Client: The target is a WXG100 family type VII secretion target from Bacillaceae: MSSYIKVNYNELEKTAATIETYLDKQKNYMTKATNEVTTLKAFWSGKDYDNFLTQWNTLDDNDSTTKAFTKYLESYAEVLKKAAKEYKKAQEKAIRRANSL

The starting minibinder is: MAPELAEIISRIANYVIDVLKLYEELVELIVEVDFDDDPELRRLEEQPPEKIAKLLRKFWDLFGRIVLRDLVREALEIIRS

This is the structural model for those sequences.
Amino acid sequence: MSSYIKVNYNELEKTAATIETYLDKQKNYMTKATNEVTTLKAFWSGKDYDNFLTQWNTLDDNDSTTKAFTKYLESYAEVLKKAAKEYKKAQEKAIRRANSL
Amino acid sequence: MAPELAEIISRIANYVIDVLKLYEELVELIVEVDFDDDPELRRLEEQPPEKIAKLLRKFWDLFGRIVLRDLVREALEIIRS
Repeated sequence: MSSYIKVNYNELEKTAATIETYLDKQKNYMTKATNEVTTLKAFWSGKDYDNFLTQWNTLDDNDSTTKAFTKYLESYAEVLKKAAKEYKKAQEKAIRRANSL
Repeated sequence: MAPELAEIISRIANYVIDVLKLYEELVELIVEVDFDDDPELRRLEEQPPEKIAKLLRKFWDLFGRIVLRDLVREALEIIRS
């Protein structure tokens, strides 16, 4: 079974976990960056800062591009986990057959 | 003041660079998996390149042209005053 499949199911599980970890890291970095953007108000104010802040907030809110991409990656990770479970079941079945011979 | 402003700008730049790097690494992770017979994955694979490119352009427009240019200009004005 494993020699027949180009993608190892353990690698699917690792890839899914890595995707989930990277999405958490991305969220954390954006939060930290947004906090620093807020502190800029102490040094930079007026129309230019307000315009910048408005554009900055479109990166981290309900911007459909960012939300759509992170939602896509969450779904992709779930598909990888589902596929890993199915390949693992198939491999276990094949091992039981081989052992019964 | 100038050191504080420069430190804040540097941290923002580093966080944005780290986010862009994570997005690039996430794209590489997607292309490493081949599910020729999985229609659910095939549908998902058709979406990410366009959405990633749009997101990267939005980050570069905001940070590379507006943020760095405008923030550097304001920092120089603060230093000169």

Where do they meet?

Consultant: Binder helix 1 lies along the target's helices, from Phe43 past Tyr29 and Tyr22 to Leu80. Helix 2 meets target Tyr76 and Val79, while helix 3 reaches target Phe69, Leu59 and Trp44. Structures and outcomes alike are computed predictions, not assay measurements.

Client: Take the binder mutations Ile12Ser, Tyr15Trp, Leu44Phe and Leu71Phe. How does that mutant fare?

Consultant: It scores far below the starting design. Ile12 originally nestles among target Glu36, Val37, Leu40 and Trp56, and Tyr15 against target Lys32 and Ala33. Serine removes hydrophobic bulk while the other mutations add it, but the mutant cannot be placed reliably, so the cause is unresolved.

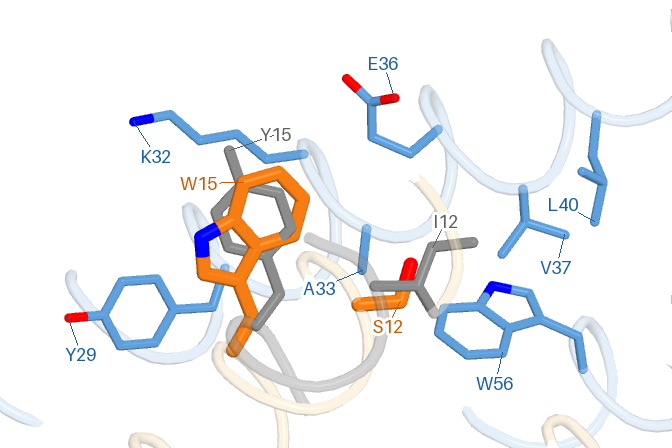
Ile12Ser and Tyr15Trp near target Lys32, Ala33, Val37 and Trp56, with old side chains gray, new ones orange and target residues blue. In every panel, a dashed line is a polar contact in that particular model; some don't hold up in repeat predictions, and the text doesn't count them.

Client: What about Arg11Lys, Val19Met, Ile30Leu and Leu44Lys?

Consultant: That is predicted to be damaging. Lys11 keeps the salt bridge to target Glu36, and Met19 keeps valine's partners. However, position 30 loses target Tyr72, Leu73 and a backbone hydrogen bond to Tyr76, while position 44 leaves both tyrosines. Those losses may explain it.

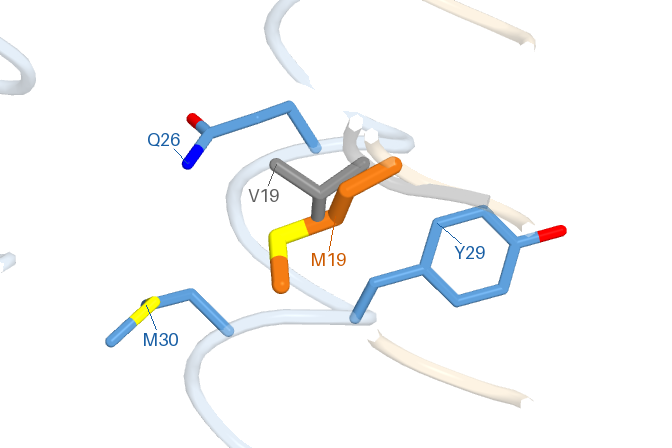
Val19Met beside target Gln26, Tyr29 and Met30.

Client: And Leu26Thr with Leu44Lys?

Consultant: The pair is expected to hurt. In helix 1, Leu26 bridges target Ile19, Tyr22 and Leu73, but the shorter threonine reaches only Leu73. Lys44 merely grazes target Val79. Both mutations give up hydrophobic packing.

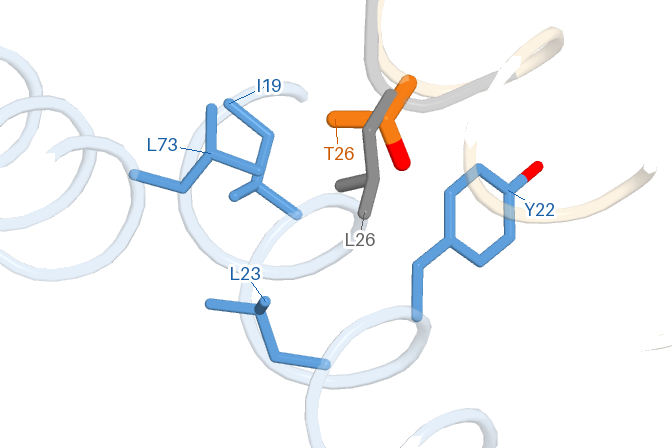
Leu26Thr with target Ile19, Tyr22 and Leu73.

Client: Val19Met with Pro48Ala?

Consultant: This mutant scores level with the start, which remains the current lead. Methionine covers target Gln26, Tyr29 and Met30 just as valine does. In the loop, Ala48 keeps little of proline's contact with target Tyr72, which suggests that contact is dispensable.

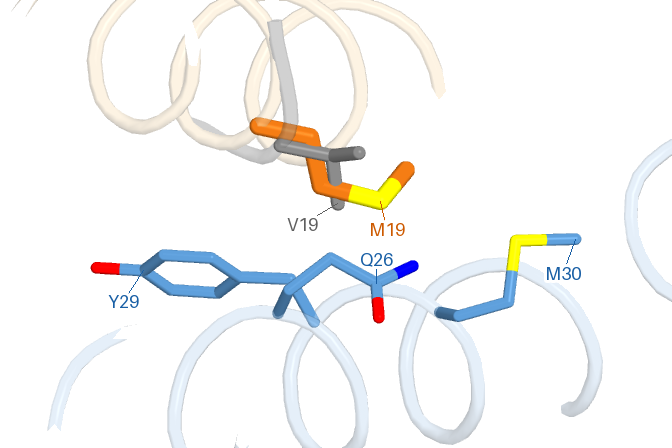
Val19Met against target Gln26, Tyr29 and Met30.

Client: How about Leu22Gln and Asp70Leu?

Consultant: They score below the current lead. The polar Gln22 retains target Lys25, Gln26 and Tyr29 but loses the Tyr22 ring, which probably suits leucine better. In helix 3, position 70 trades target Trp44 for Phe52, so either mutation could be responsible.

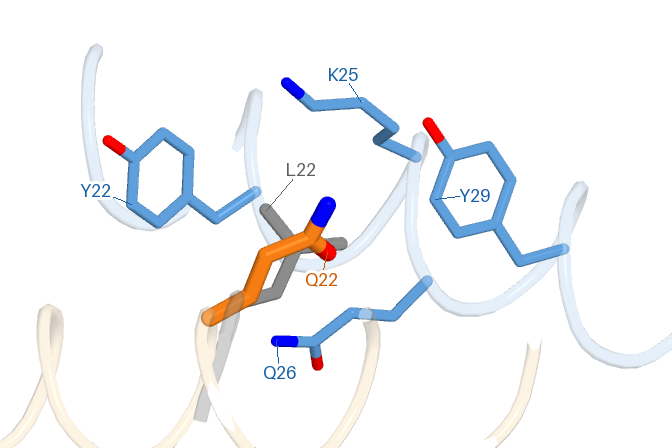
Leu22Gln among target Tyr22, Lys25, Gln26 and Tyr29.

Client: Leu5Ala with Glu45Thr?

Consultant: These are predicted to be advantageous, and both carry forward into a new lead. Ala5 still touches target Phe43, while loop position 45 moves from brushing target Tyr72 to packing on Val79. The binder shifts, adding contacts from Met1 to target Phe43 and Ile9 to target Leu40. Smaller side chains may permit this reseating, though neither is tested alone.

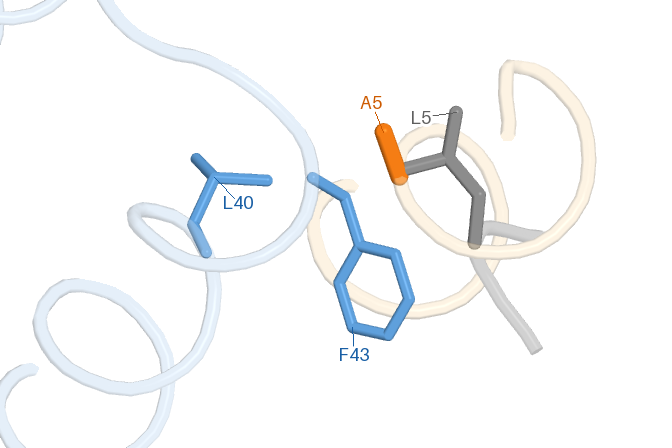
Leu5Ala near target Leu40 and Phe43.

Client: What do Ile8Gln, Leu26Trp, Gln47Ile and Ile52Val do?

Consultant: They are expected to hurt. Gln8 gains hydrogen bonds to target Glu36 and Thr39 but loses Phe43. Trp26 leaves target Ile19 for other neighbours, Ile47 adds a backbone hydrogen bond to target Tyr72, and Val52 exchanges target Tyr76 for Phe69. The new bonds apparently fail to repay the altered packing.

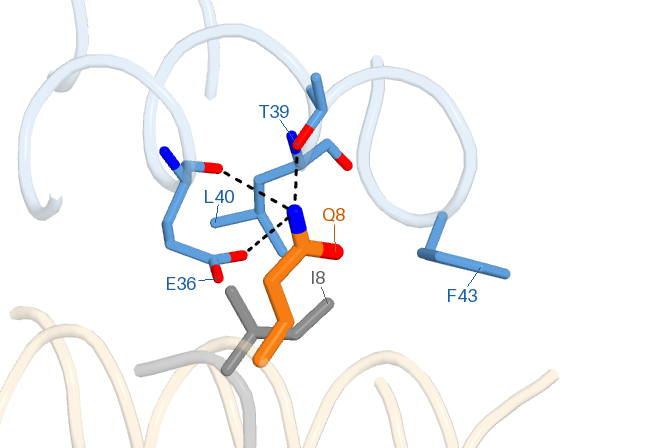
Ile8Gln with target Glu36, Thr39, Leu40 and Phe43.

Client: Asp37Ile and Ile52Thr?

Consultant: The pair is predicted to be tolerated, with no gain, so the current lead stands. Loop position 37 gives up its salt bridge to target Lys6. Thr52 loses target Tyr76 but hydrogen-bonds to Tyr72, perhaps in compensation.

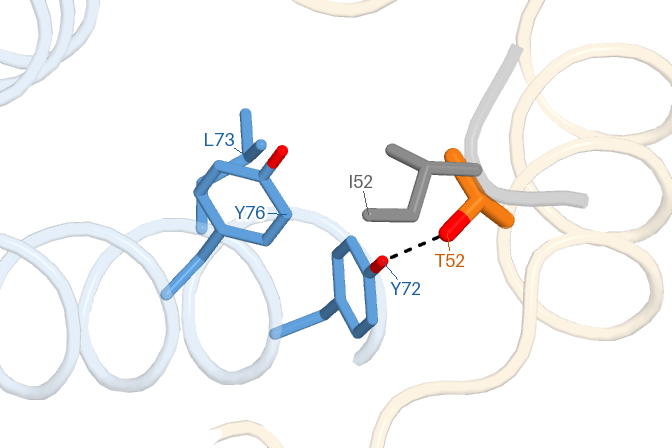
Ile52Thr beside target Tyr72, Leu73 and Tyr76.

Client: Phe35Val with Leu56Tyr?

Consultant: This mutant scores below the current lead. Phe35 only skims target Tyr76, and valine has no lasting contact. In helix 3, position 56 switches from target Leu73 to Phe69, while binder Ile52 loses target Tyr76. The large ring may crowd this region.

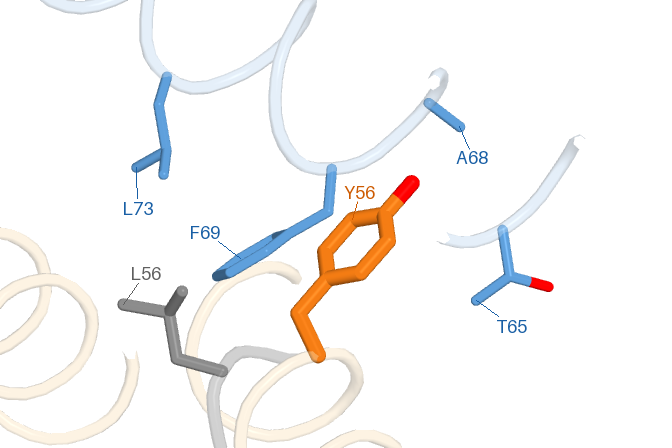
Leu56Tyr near target Phe69 and Leu73.

Client: Consider Leu29Thr, Glu40Asp, Gln47Glu and Leu56Phe.

Consultant: The prediction is that they are damaging. Thr29 largely loses leucine's packing on target Thr15 and Thr18. Positions 40 and 47 loosen from target Tyr87 and Tyr72 respectively, and Phe56 leaves target Leu73 without finding another partner. The losses probably accumulate.

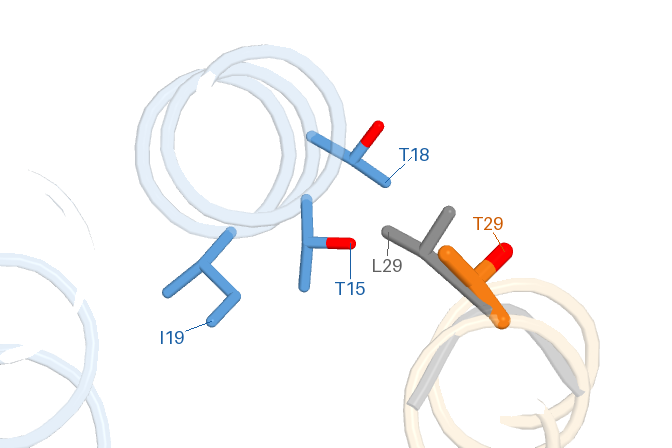
Leu29Thr by target Thr15, Thr18 and Ile19.

Client: Leu44Lys with Phe59Ile?

Consultant: They score about even with the current lead and are not retained. Ile59 keeps target Thr65 and Phe69 and adds Thr66, so an aromatic ring seems optional. Lys44 loses target Ala83. In this lead Leu44 no longer packs on the target tyrosines, so replacing it may cost less.

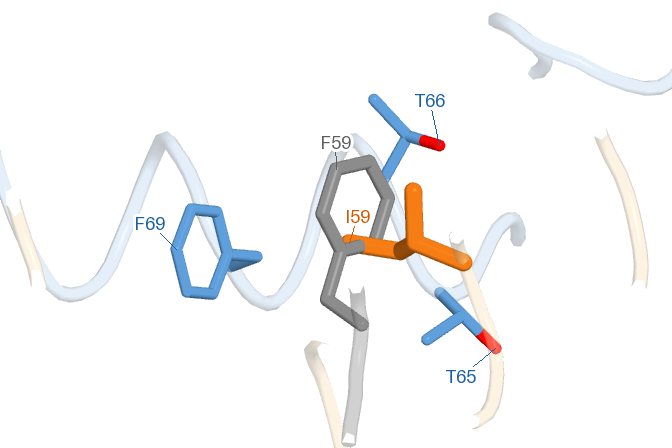
Phe59Ile against target Thr65, Thr66 and Phe69.

Client: Ile8Phe and Val33Tyr?

Consultant: Expect them to hurt, going by the prediction. Phe8 keeps all of isoleucine's partners. Where valine makes only glancing contacts, Tyr33 packs on target Glu11 and Leu12 and hydrogen-bonds to the Leu12 backbone. The contacts do not explain the decline.

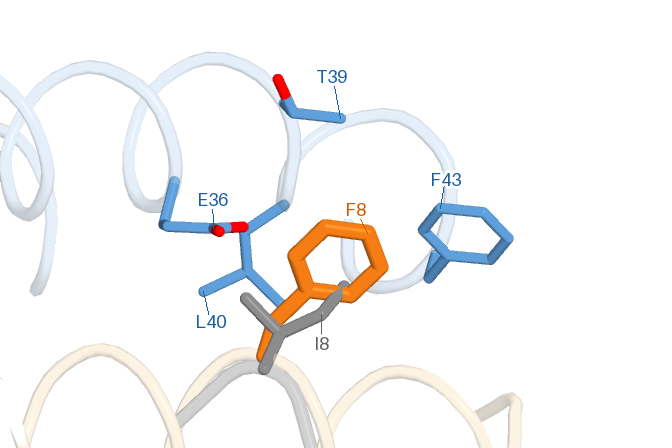
Ile8Phe among target Glu36, Thr39, Leu40 and Phe43.

Client: Asp18Glu with Leu71Gly?

Consultant: These score below the current lead. Glu18 stays on target Tyr29, but glycine forfeits Leu71's packing on target Phe52, Gln55 and Trp56. Glycine also tends to destabilize helices, making it the likelier cause.

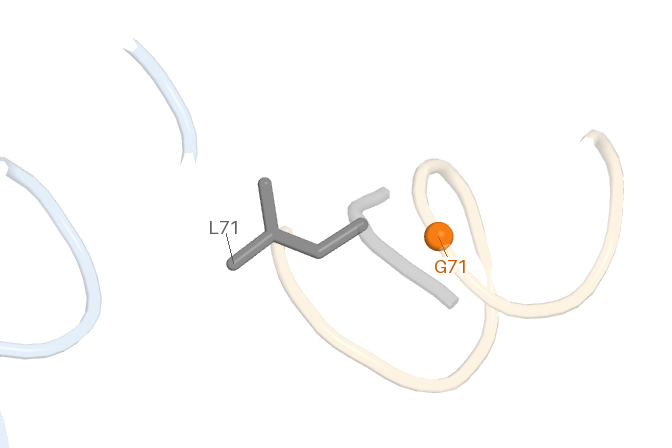
Leu71Gly, with the old binder laid onto the new pose and no target residue close enough to draw.

Client: Asp18Leu and Val19Ser?

Consultant: That combination is predicted to be damaging. Leu18 keeps the contact with target Tyr29. Ser19 retains target Met30 and hydrogen-bonds to Gln26, but no longer reaches Tyr29, suggesting that position 19 needs a hydrophobic side chain.

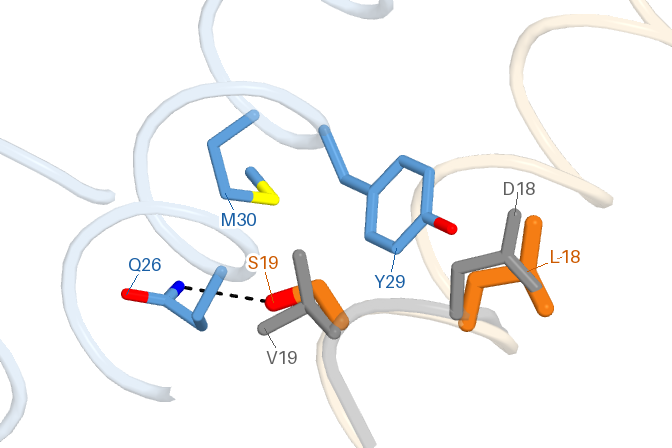
Val19Ser and Asp18Leu beside target Gln26, Tyr29 and Met30.

Client: Tyr23Gln with Leu71Ser?

Consultant: The mutant falls below the current lead. Gln23 keeps target Gln26, adding a hydrogen bond to it and contact with Phe69. Ser71, however, leaves target Phe52, Gln55 and Trp56 for Trp44, and the binder shifts. Serine is probably too small and polar for that aromatic patch.

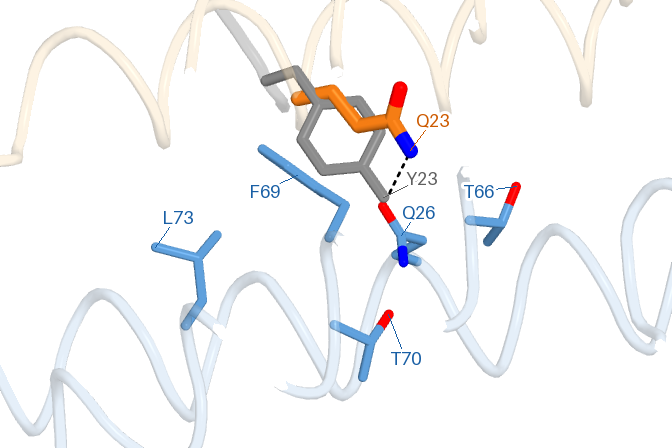
Tyr23Gln near target Gln26 and Phe69.

Client: What of Val19Met, Asp37Ile, Ile52Thr and Leu56His?

Consultant: Together they are expected to help, and all four enter the new lead. Met19 keeps valine's partners, Ile37 drops the salt bridge to target Lys6, and Thr52 retains only target Tyr72. His56 leaves target Leu73 to pack on Phe69 and Tyr72, hydrogen-bonding to the latter, and binder Asp34 gains a hydrogen bond to target Tyr76. Since the other three appear in neutral mutants, the compact, polar histidine ring is a plausible contributor, but nothing isolates it.

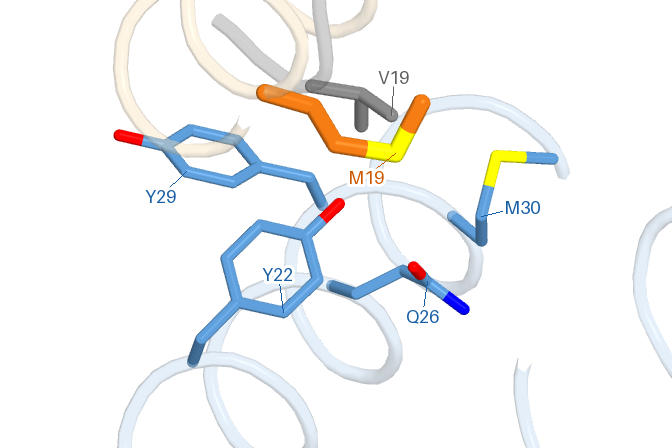
Val19Met with target Tyr22, Gln26, Tyr29 and Met30.

Client: Ile30Leu with Phe63Leu?

Consultant: This mutant scores far below the current lead. Leu30 keeps target Tyr76 and adds Ile19, but Leu63 loses phenylalanine's hold on target Met30 and Leu59. The binder shifts, and its Asp34 and Asp38 lose hydrogen bonds to target Tyr76 and Tyr87. Either the missing ring or the changed branching at position 30 could unsettle it.

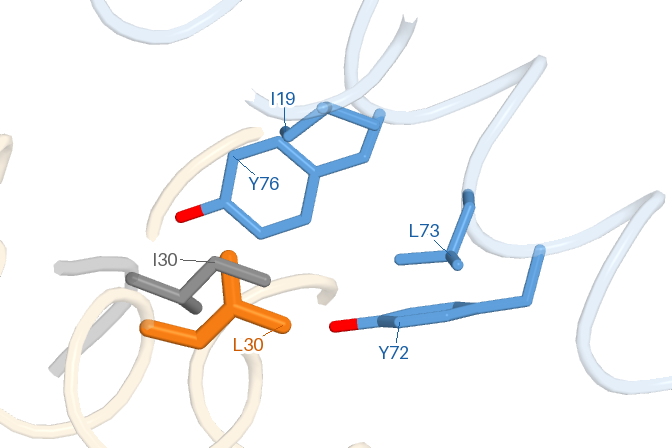
Ile30Leu near target Ile19, Tyr72, Leu73 and Tyr76.

Client: Leu29Val and Asp38Phe?

Consultant: They are predicted to be tolerated, leaving the current lead in place. Val29 preserves the packing on target Thr15 and Thr18. In the loop, Phe38 trades a hydrogen bond to target Tyr87 for packing on Leu12, apparently an even exchange.

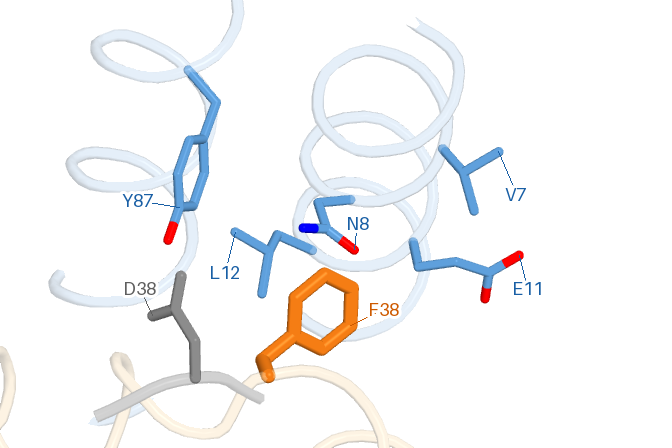
Asp38Phe near target Leu12 and Tyr87.

Client: Which design is best overall?

Consultant: The one carrying Leu5Ala, Val19Met, Asp37Ile, Glu45Thr, Ile52Thr and Leu56His, which scores far above the start and has a confidently predicted interface: MAPEAAEIISRIANYVIDMLKLYEELVELIVEVDFDIDPELRRLTEQPPEKTAKLHRKFWDLFGRIVLRDLVREALEIIRS

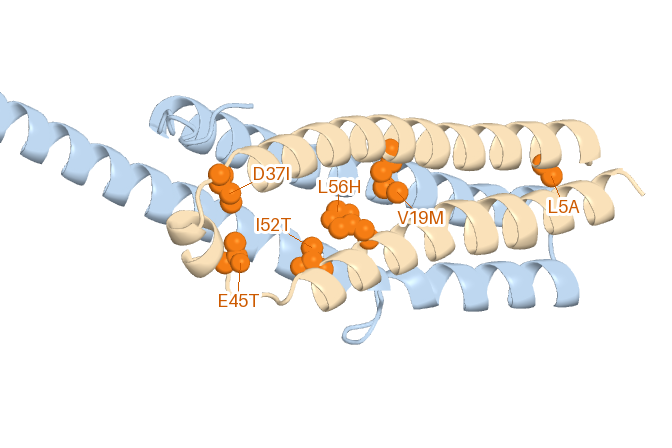
The final complex, with the target pale blue, the binder pale orange and side chains that differ from the start as orange spheres.

Client: So what does this target want from a binder?

Consultant: The predictions favor a hydrophobic stripe along binder helix 1, although combined mutations make each preference an inference. That means isoleucine at 8 and 12 for the target surface around Leu40 and Val37, valine or methionine at 19 against target Tyr29 and Met30, and leucine at 22 and 26 around target Tyr22. Leucine or valine suits 29, and isoleucine suits 30, against target Tyr76.

In helix 3, they favor Phe63 on target Met30 and Leu59, Leu71 on target Phe52 and Trp56, and Thr52 with His56 beside target Tyr72. Small side chains at binder positions 5 and 45 are favored as a pair, while 37, 38 and 59 appear more forgiving.

Avoid serine or glycine at the hydrophobic anchors, leucine at 30, and phenylalanine or tyrosine at 56. Where a new hydrogen bond costs packing at those anchors, the predictions favor keeping the packing.